Q: What surface of the target does the binder cover?

A: The target is UPF0758 protein CT0611 from Chlorobaculum tepidum. The starting nanobody covers a strand, a short helix and the tail at its C-terminus, plus a neighbouring loop and helix. All structures and effects on binding here are computed, not measured.

Q: Here is the target: MNLKVKGARDVFEYMKGRIPDETKEHLFVLFLSTKNQILRHETITIGTLTASLIHPREIFKAAIRESAHSIILVHNHPSGDVQPSNADKQVTSILKKAGDLLQIELLDHVIVGNNDWFSFRDHALL

And the starting nanobody, numbered sequentially rather than by an antibody scheme: QLQLVESGGGLVQAGGSLRLSCTASGSPYAMGWFRQGPGKEREFVASITGDRGSTYYADSVKGRFTISRDNAKNTLYLQMNSLKSEDTAVYYCAARDSGSETEYDHWGKGTRVTVSS

Each step builds on the parent, the best design so far. Say whether serine 47 to asparagine raises binding.

A: It doesn't; predicted binding falls sharply. Asparagine keeps serine's hydrogen bond and packing with target His123 and adds a bond to its backbone. However, binder Phe44 leaves target Ala124, and binder Tyr104 loses its bond to target Asp122, suggesting that the larger side chain unsettles its neighbours.

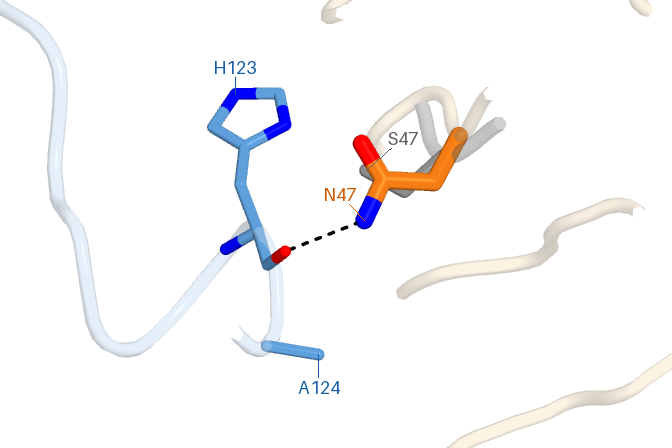
Serine 47 to asparagine beside target His123 and Ala124, with the old side chain gray, the new orange and target residues blue. The close-ups each come from a single predicted structure, whose polar contacts are dashed; the text goes by what most predictions agree on, which may be fewer bonds.

Q: Do serine 98 to tyrosine and threonine 102 to tyrosine disrupt association?

A: Yes, modelled association suffers badly. Binder Tyr98 only grazes target Lys6, while binder Tyr102 settles against target Leu107 and Arg121. Elsewhere, binder Arg52 loses its salt bridge to target Asp116, so the new packing may cost existing contacts.

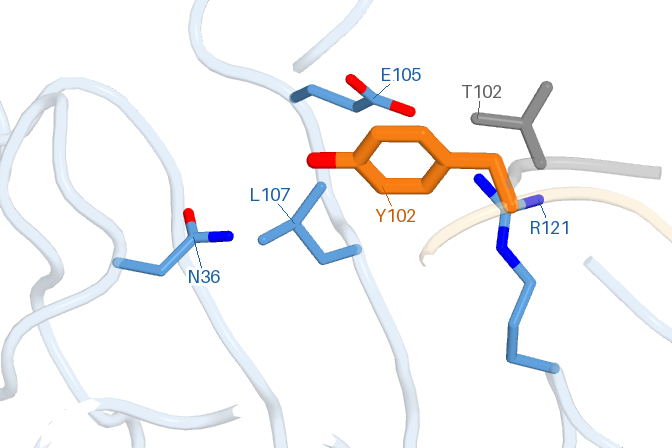
Threonine 102 to tyrosine near target Asn36, Glu105, Leu107 and Arg121.

Q: True or false: with serine 100 to tyrosine and glutamate 103 to aspartate, the nanobody binds less tightly.

A: False; it is predicted to bind far more tightly and becomes the parent. Where serine hardly reached the target, tyrosine lies against target Val5, Lys6, Gly7, Ile72, Leu107 and Arg121, and hydrogen-bonds to Asp108 and the Ala8 backbone. A ring with a polar tip suits such mixed surroundings. Binder residue 103 makes no stable contact, so Tyr100 is the likelier cause, though it is not isolated.

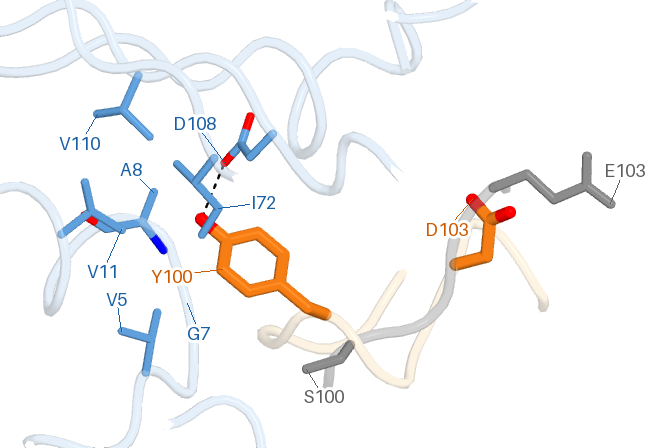
Serine 100 to tyrosine and glutamate 103 to aspartate, with target residues including Val5, Ala8, Ile72 and Asp108.

Q: Estimate whether tyrosine 29 to histidine, tyrosine 56 to leucine and tyrosine 100 to histidine improve, impair or maintain binding.

A: They likely maintain it, by prediction, and the parent stays. Binder His29 still bonds to target Asp122, and Leu56 keeps most of its packing but loses target Lys89. Binder His100 trades tyrosine's extensive packing for contact with target Asn36. The contacts don't explain why this costs so little.

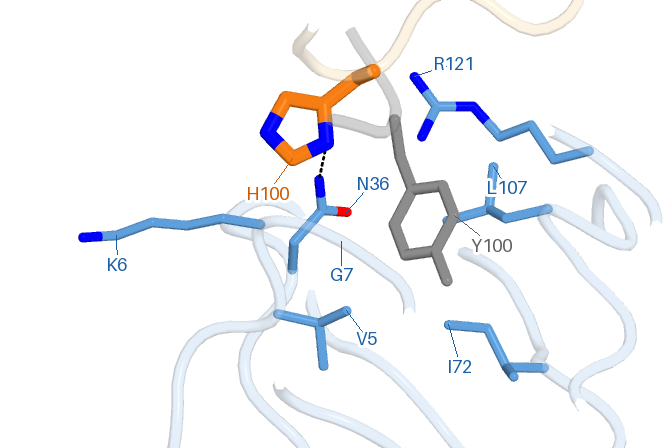
Tyrosine 100 to histidine among target residues including Lys6, Asn36, Ile72 and Arg121.

Q: Is it true that serine 98 to tyrosine, threonine 102 to tyrosine and aspartate 103 to leucine leave binding unaffected?

A: No, predicted binding rises slightly, and all three carry forward. Unlike serine, binder Tyr98 rests on target Lys6, Gly7 and Arg9, bonding to that stretch's backbone and to Asp10. Binder Tyr102 and Leu103 just brush target Arg121. The same two tyrosines fared badly earlier, so their effect seems to depend on the binder's residues at 100 and 103.

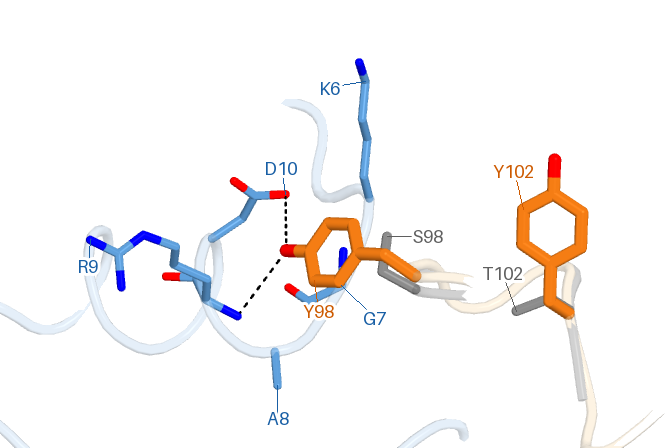
Serine 98 to tyrosine and threonine 102 to tyrosine, with target Lys6 through Asp10.

Q: Say whether arginine 52 to leucine, serine 54 to methionine and tyrosine 100 to aspartate raise binding.

A: They don't; computed binding drops steeply. Binder Leu52 cannot keep the salt bridge to target Asp116, and Met54 exchanges a hydrogen bond to target His123 for packing. Binder Asp100 gives up the whole tyrosine network and merely skims target Lys4. Any of these losses could contribute.

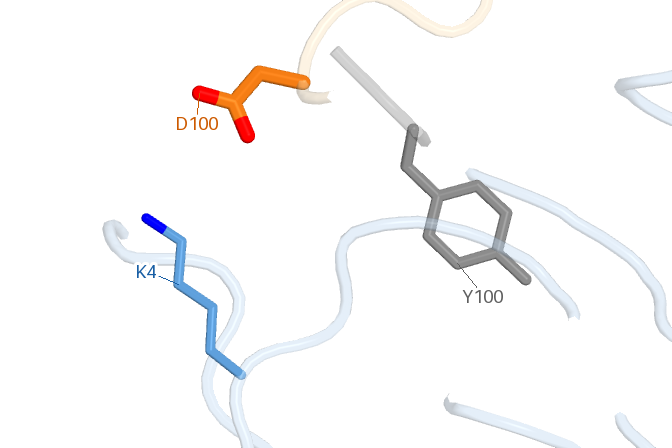
Tyrosine 100 to aspartate near target Lys4, with the old binder laid onto the new pose.

Q: Do arginine 96 to histidine and leucine 103 to glutamate disrupt association?

A: No, predicted association is essentially unaffected, and the parent stays. Binder His96 removes a positive charge close to target Arg121, but also the packing and hydrogen bond there, bonding instead to the target's Asp122 backbone. These effects may cancel. Binder Glu103, like leucine, scarcely meets the target.

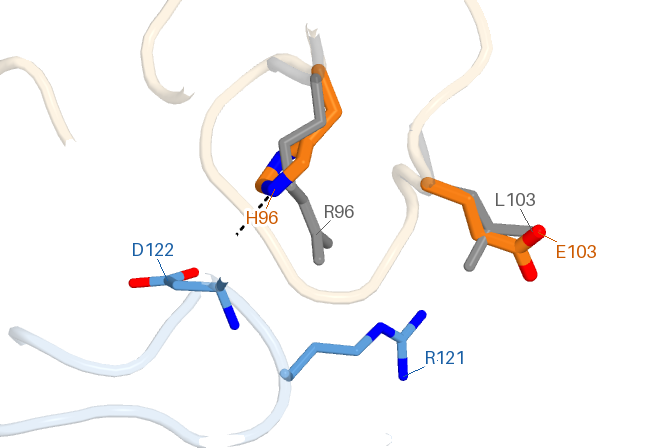
Arginine 96 to histidine and leucine 103 to glutamate beside target Arg121 and Asp122.

Q: True or false: proline 28 to isoleucine, alanine 58 to valine and leucine 103 to aspartate loosen binding.

A: False; modelled binding is roughly equal, so none is kept. Binder positions 28 and 58 make no lasting target contact. Binder Asp103 gains a salt bridge to target Arg121, perhaps offset by binder Arg96 losing its bond to that residue's backbone.

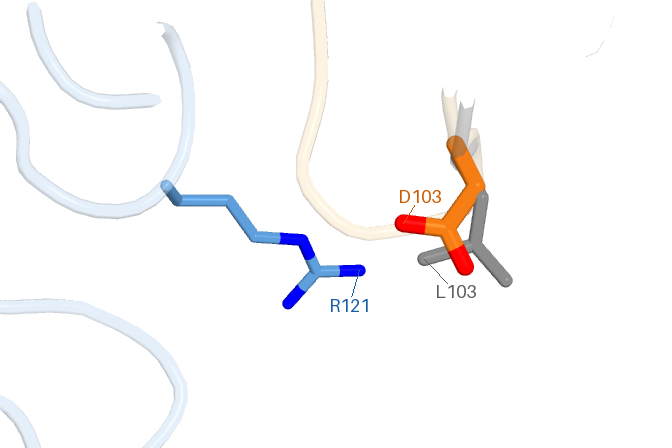
Leucine 103 to aspartate beside target Arg121.

Q: Estimate the effect of proline 28 to isoleucine, alanine 58 to isoleucine, glutamate 101 to aspartate and leucine 103 to aspartate.

A: They likely improve binding, slightly according to the prediction, and this becomes the parent. Binder Asp103 again pairs with target Arg121, binder Asp101 lightly touches target Asn36, and neither isoleucine engages the target. The previous step had that salt bridge too, so the contacts leave this small gain unexplained.

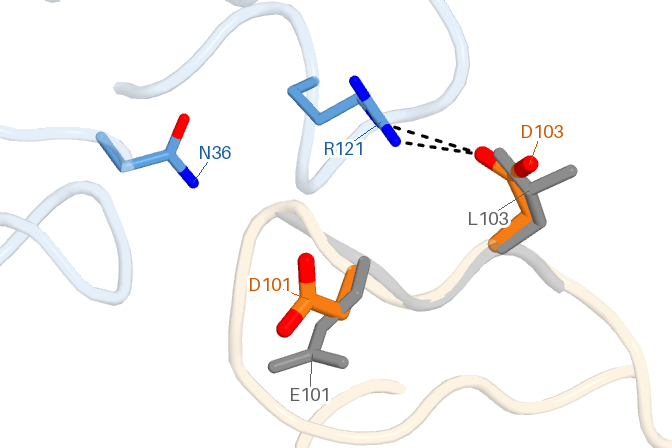
Leucine 103 to aspartate and glutamate 101 to aspartate, with target Asn36 and Arg121.

Q: Is it true that arginine 52 to histidine, isoleucine 58 to valine and aspartate 101 to glutamate leave binding unaffected?

A: Yes, predicted binding hardly moves, and the parent stands. Binder His52 loses the salt bridge to target Asp116 but stays against target Trp117 and bonds to its backbone. A salt bridge from binder Arg96 to target Asp122 may compensate. Binder Val58 and Glu101 make no stable contact.

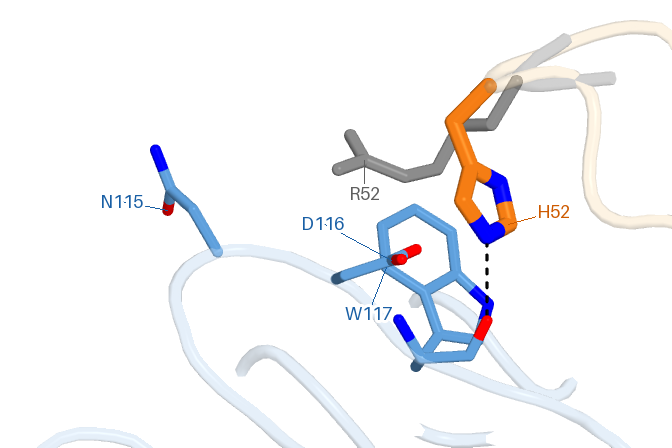
Arginine 52 to histidine beside target Asn115, Asp116 and Trp117.

Q: Say whether isoleucine 58 to valine with tyrosine 104 to phenylalanine raises binding.

A: It doesn't; computed binding is flat, and neither is kept. Lacking the hydroxyl, binder Phe104 loses the bond to the target's Asp122 backbone but still covers target Ala124. The ring may suffice, although binder Asp59 also gains a salt bridge to target Lys89.

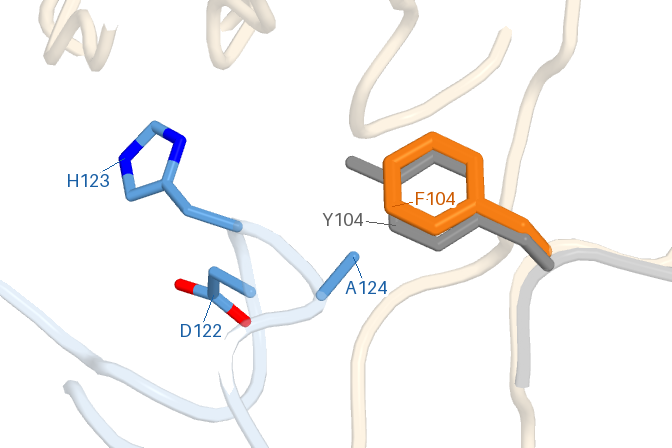
Tyrosine 104 to phenylalanine beside target Asp122, His123 and Ala124.

Q: Do isoleucine 58 to valine and tyrosine 98 to tryptophan disrupt association?

A: No, modelled association holds level, and the parent is unchanged. Binder Trp98 covers target Lys6, Gly7 and Arg9 without tyrosine's hydrogen bonds to the backbone, suggesting that aromatic packing matters more here than those bonds.

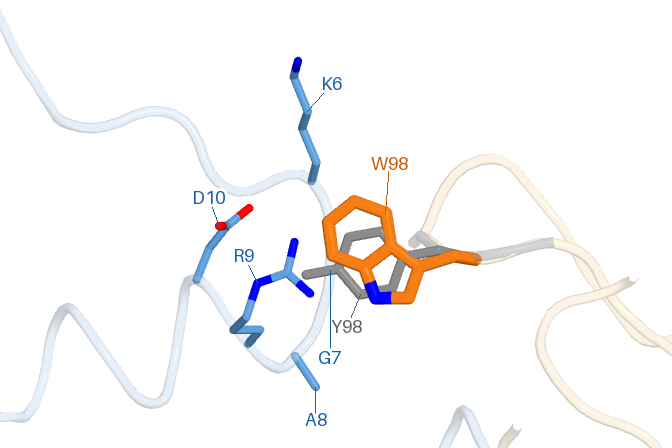
Tyrosine 98 to tryptophan beside target Lys6 through Asp10.

Q: True or false: with tyrosine 56 to leucine and tyrosine 100 to aspartate, the nanobody binds less tightly than the parent.

A: True, predicted binding is far weaker. The variant cannot be placed reliably on the target, so its contacts are unknown. Binder Leu56 appeared in a tolerated combination, whereas both variants with Asp100 fare badly. A short, charged side chain plausibly fits poorly beside the target's hydrophobic Ile72 and Leu107 and acidic Asp108.

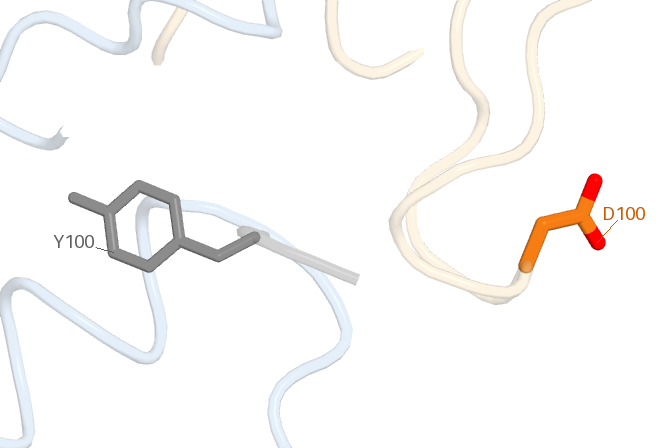
Tyrosine 100 to aspartate, with the old binder laid onto the new pose.

Q: Estimate whether isoleucine 58 to valine and alanine 95 to threonine improve, impair or maintain binding.

A: They likely impair it; predicted binding dips slightly. Neither position holds a target contact before or after, so there is no direct explanation. Binder Val58 appeared in several neutral steps, which casts suspicion on Thr95, perhaps acting through neighbouring Arg96, whose contacts shift.

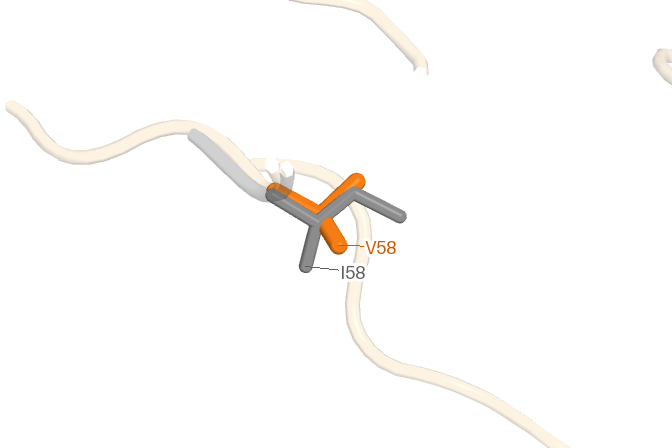
Isoleucine 58 to valine, with no target residue close enough to draw.

Q: Which design is best overall?

A: The parent from the ninth step, which has a confidently modelled interface and is predicted to bind far better than the start. It carries Ile28, Ile58, Tyr98, Tyr100, Asp101, Tyr102 and Asp103.

Its sequence is: QLQLVESGGGLVQAGGSLRLSCTASGSIYAMGWFRQGPGKEREFVASITGDRGSTYYIDSVKGRFTISRDNAKNTLYLQMNSLKSEDTAVYYCAARDYGYDYDYDHWGKGTRVTVSS

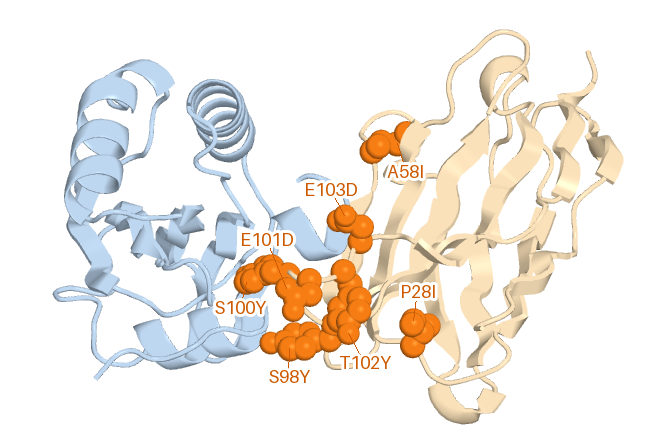
The whole final complex, with the target pale blue, the binder pale orange and side chains that differ from the start as orange spheres.

Q: What does this target want from a binder?

A: The predictions favor tyrosine at binder position 100, reaching between the target's N-terminal stretch and Ile72, Leu107 and Asp108, although histidine is tolerated in one combination. With Tyr100 present, tyrosine or tryptophan suits position 98.

Around the target's C-terminal end, the favored design keeps small polar Ser47 and Ser54 by target His123, a hydrogen-bonding ring at 29 by target Asp122, a hydrophobic side chain at 56 and an aromatic one at 104. Arginine or histidine serves at 52, against target Trp117. Binder Asp103 complements target Arg121, without a clear gain of its own.

The predictions disfavor asparagine at 47, aspartate at 100, tyrosines at both 98 and 102 in the otherwise unchanged starting loop and, more tentatively, threonine at 95.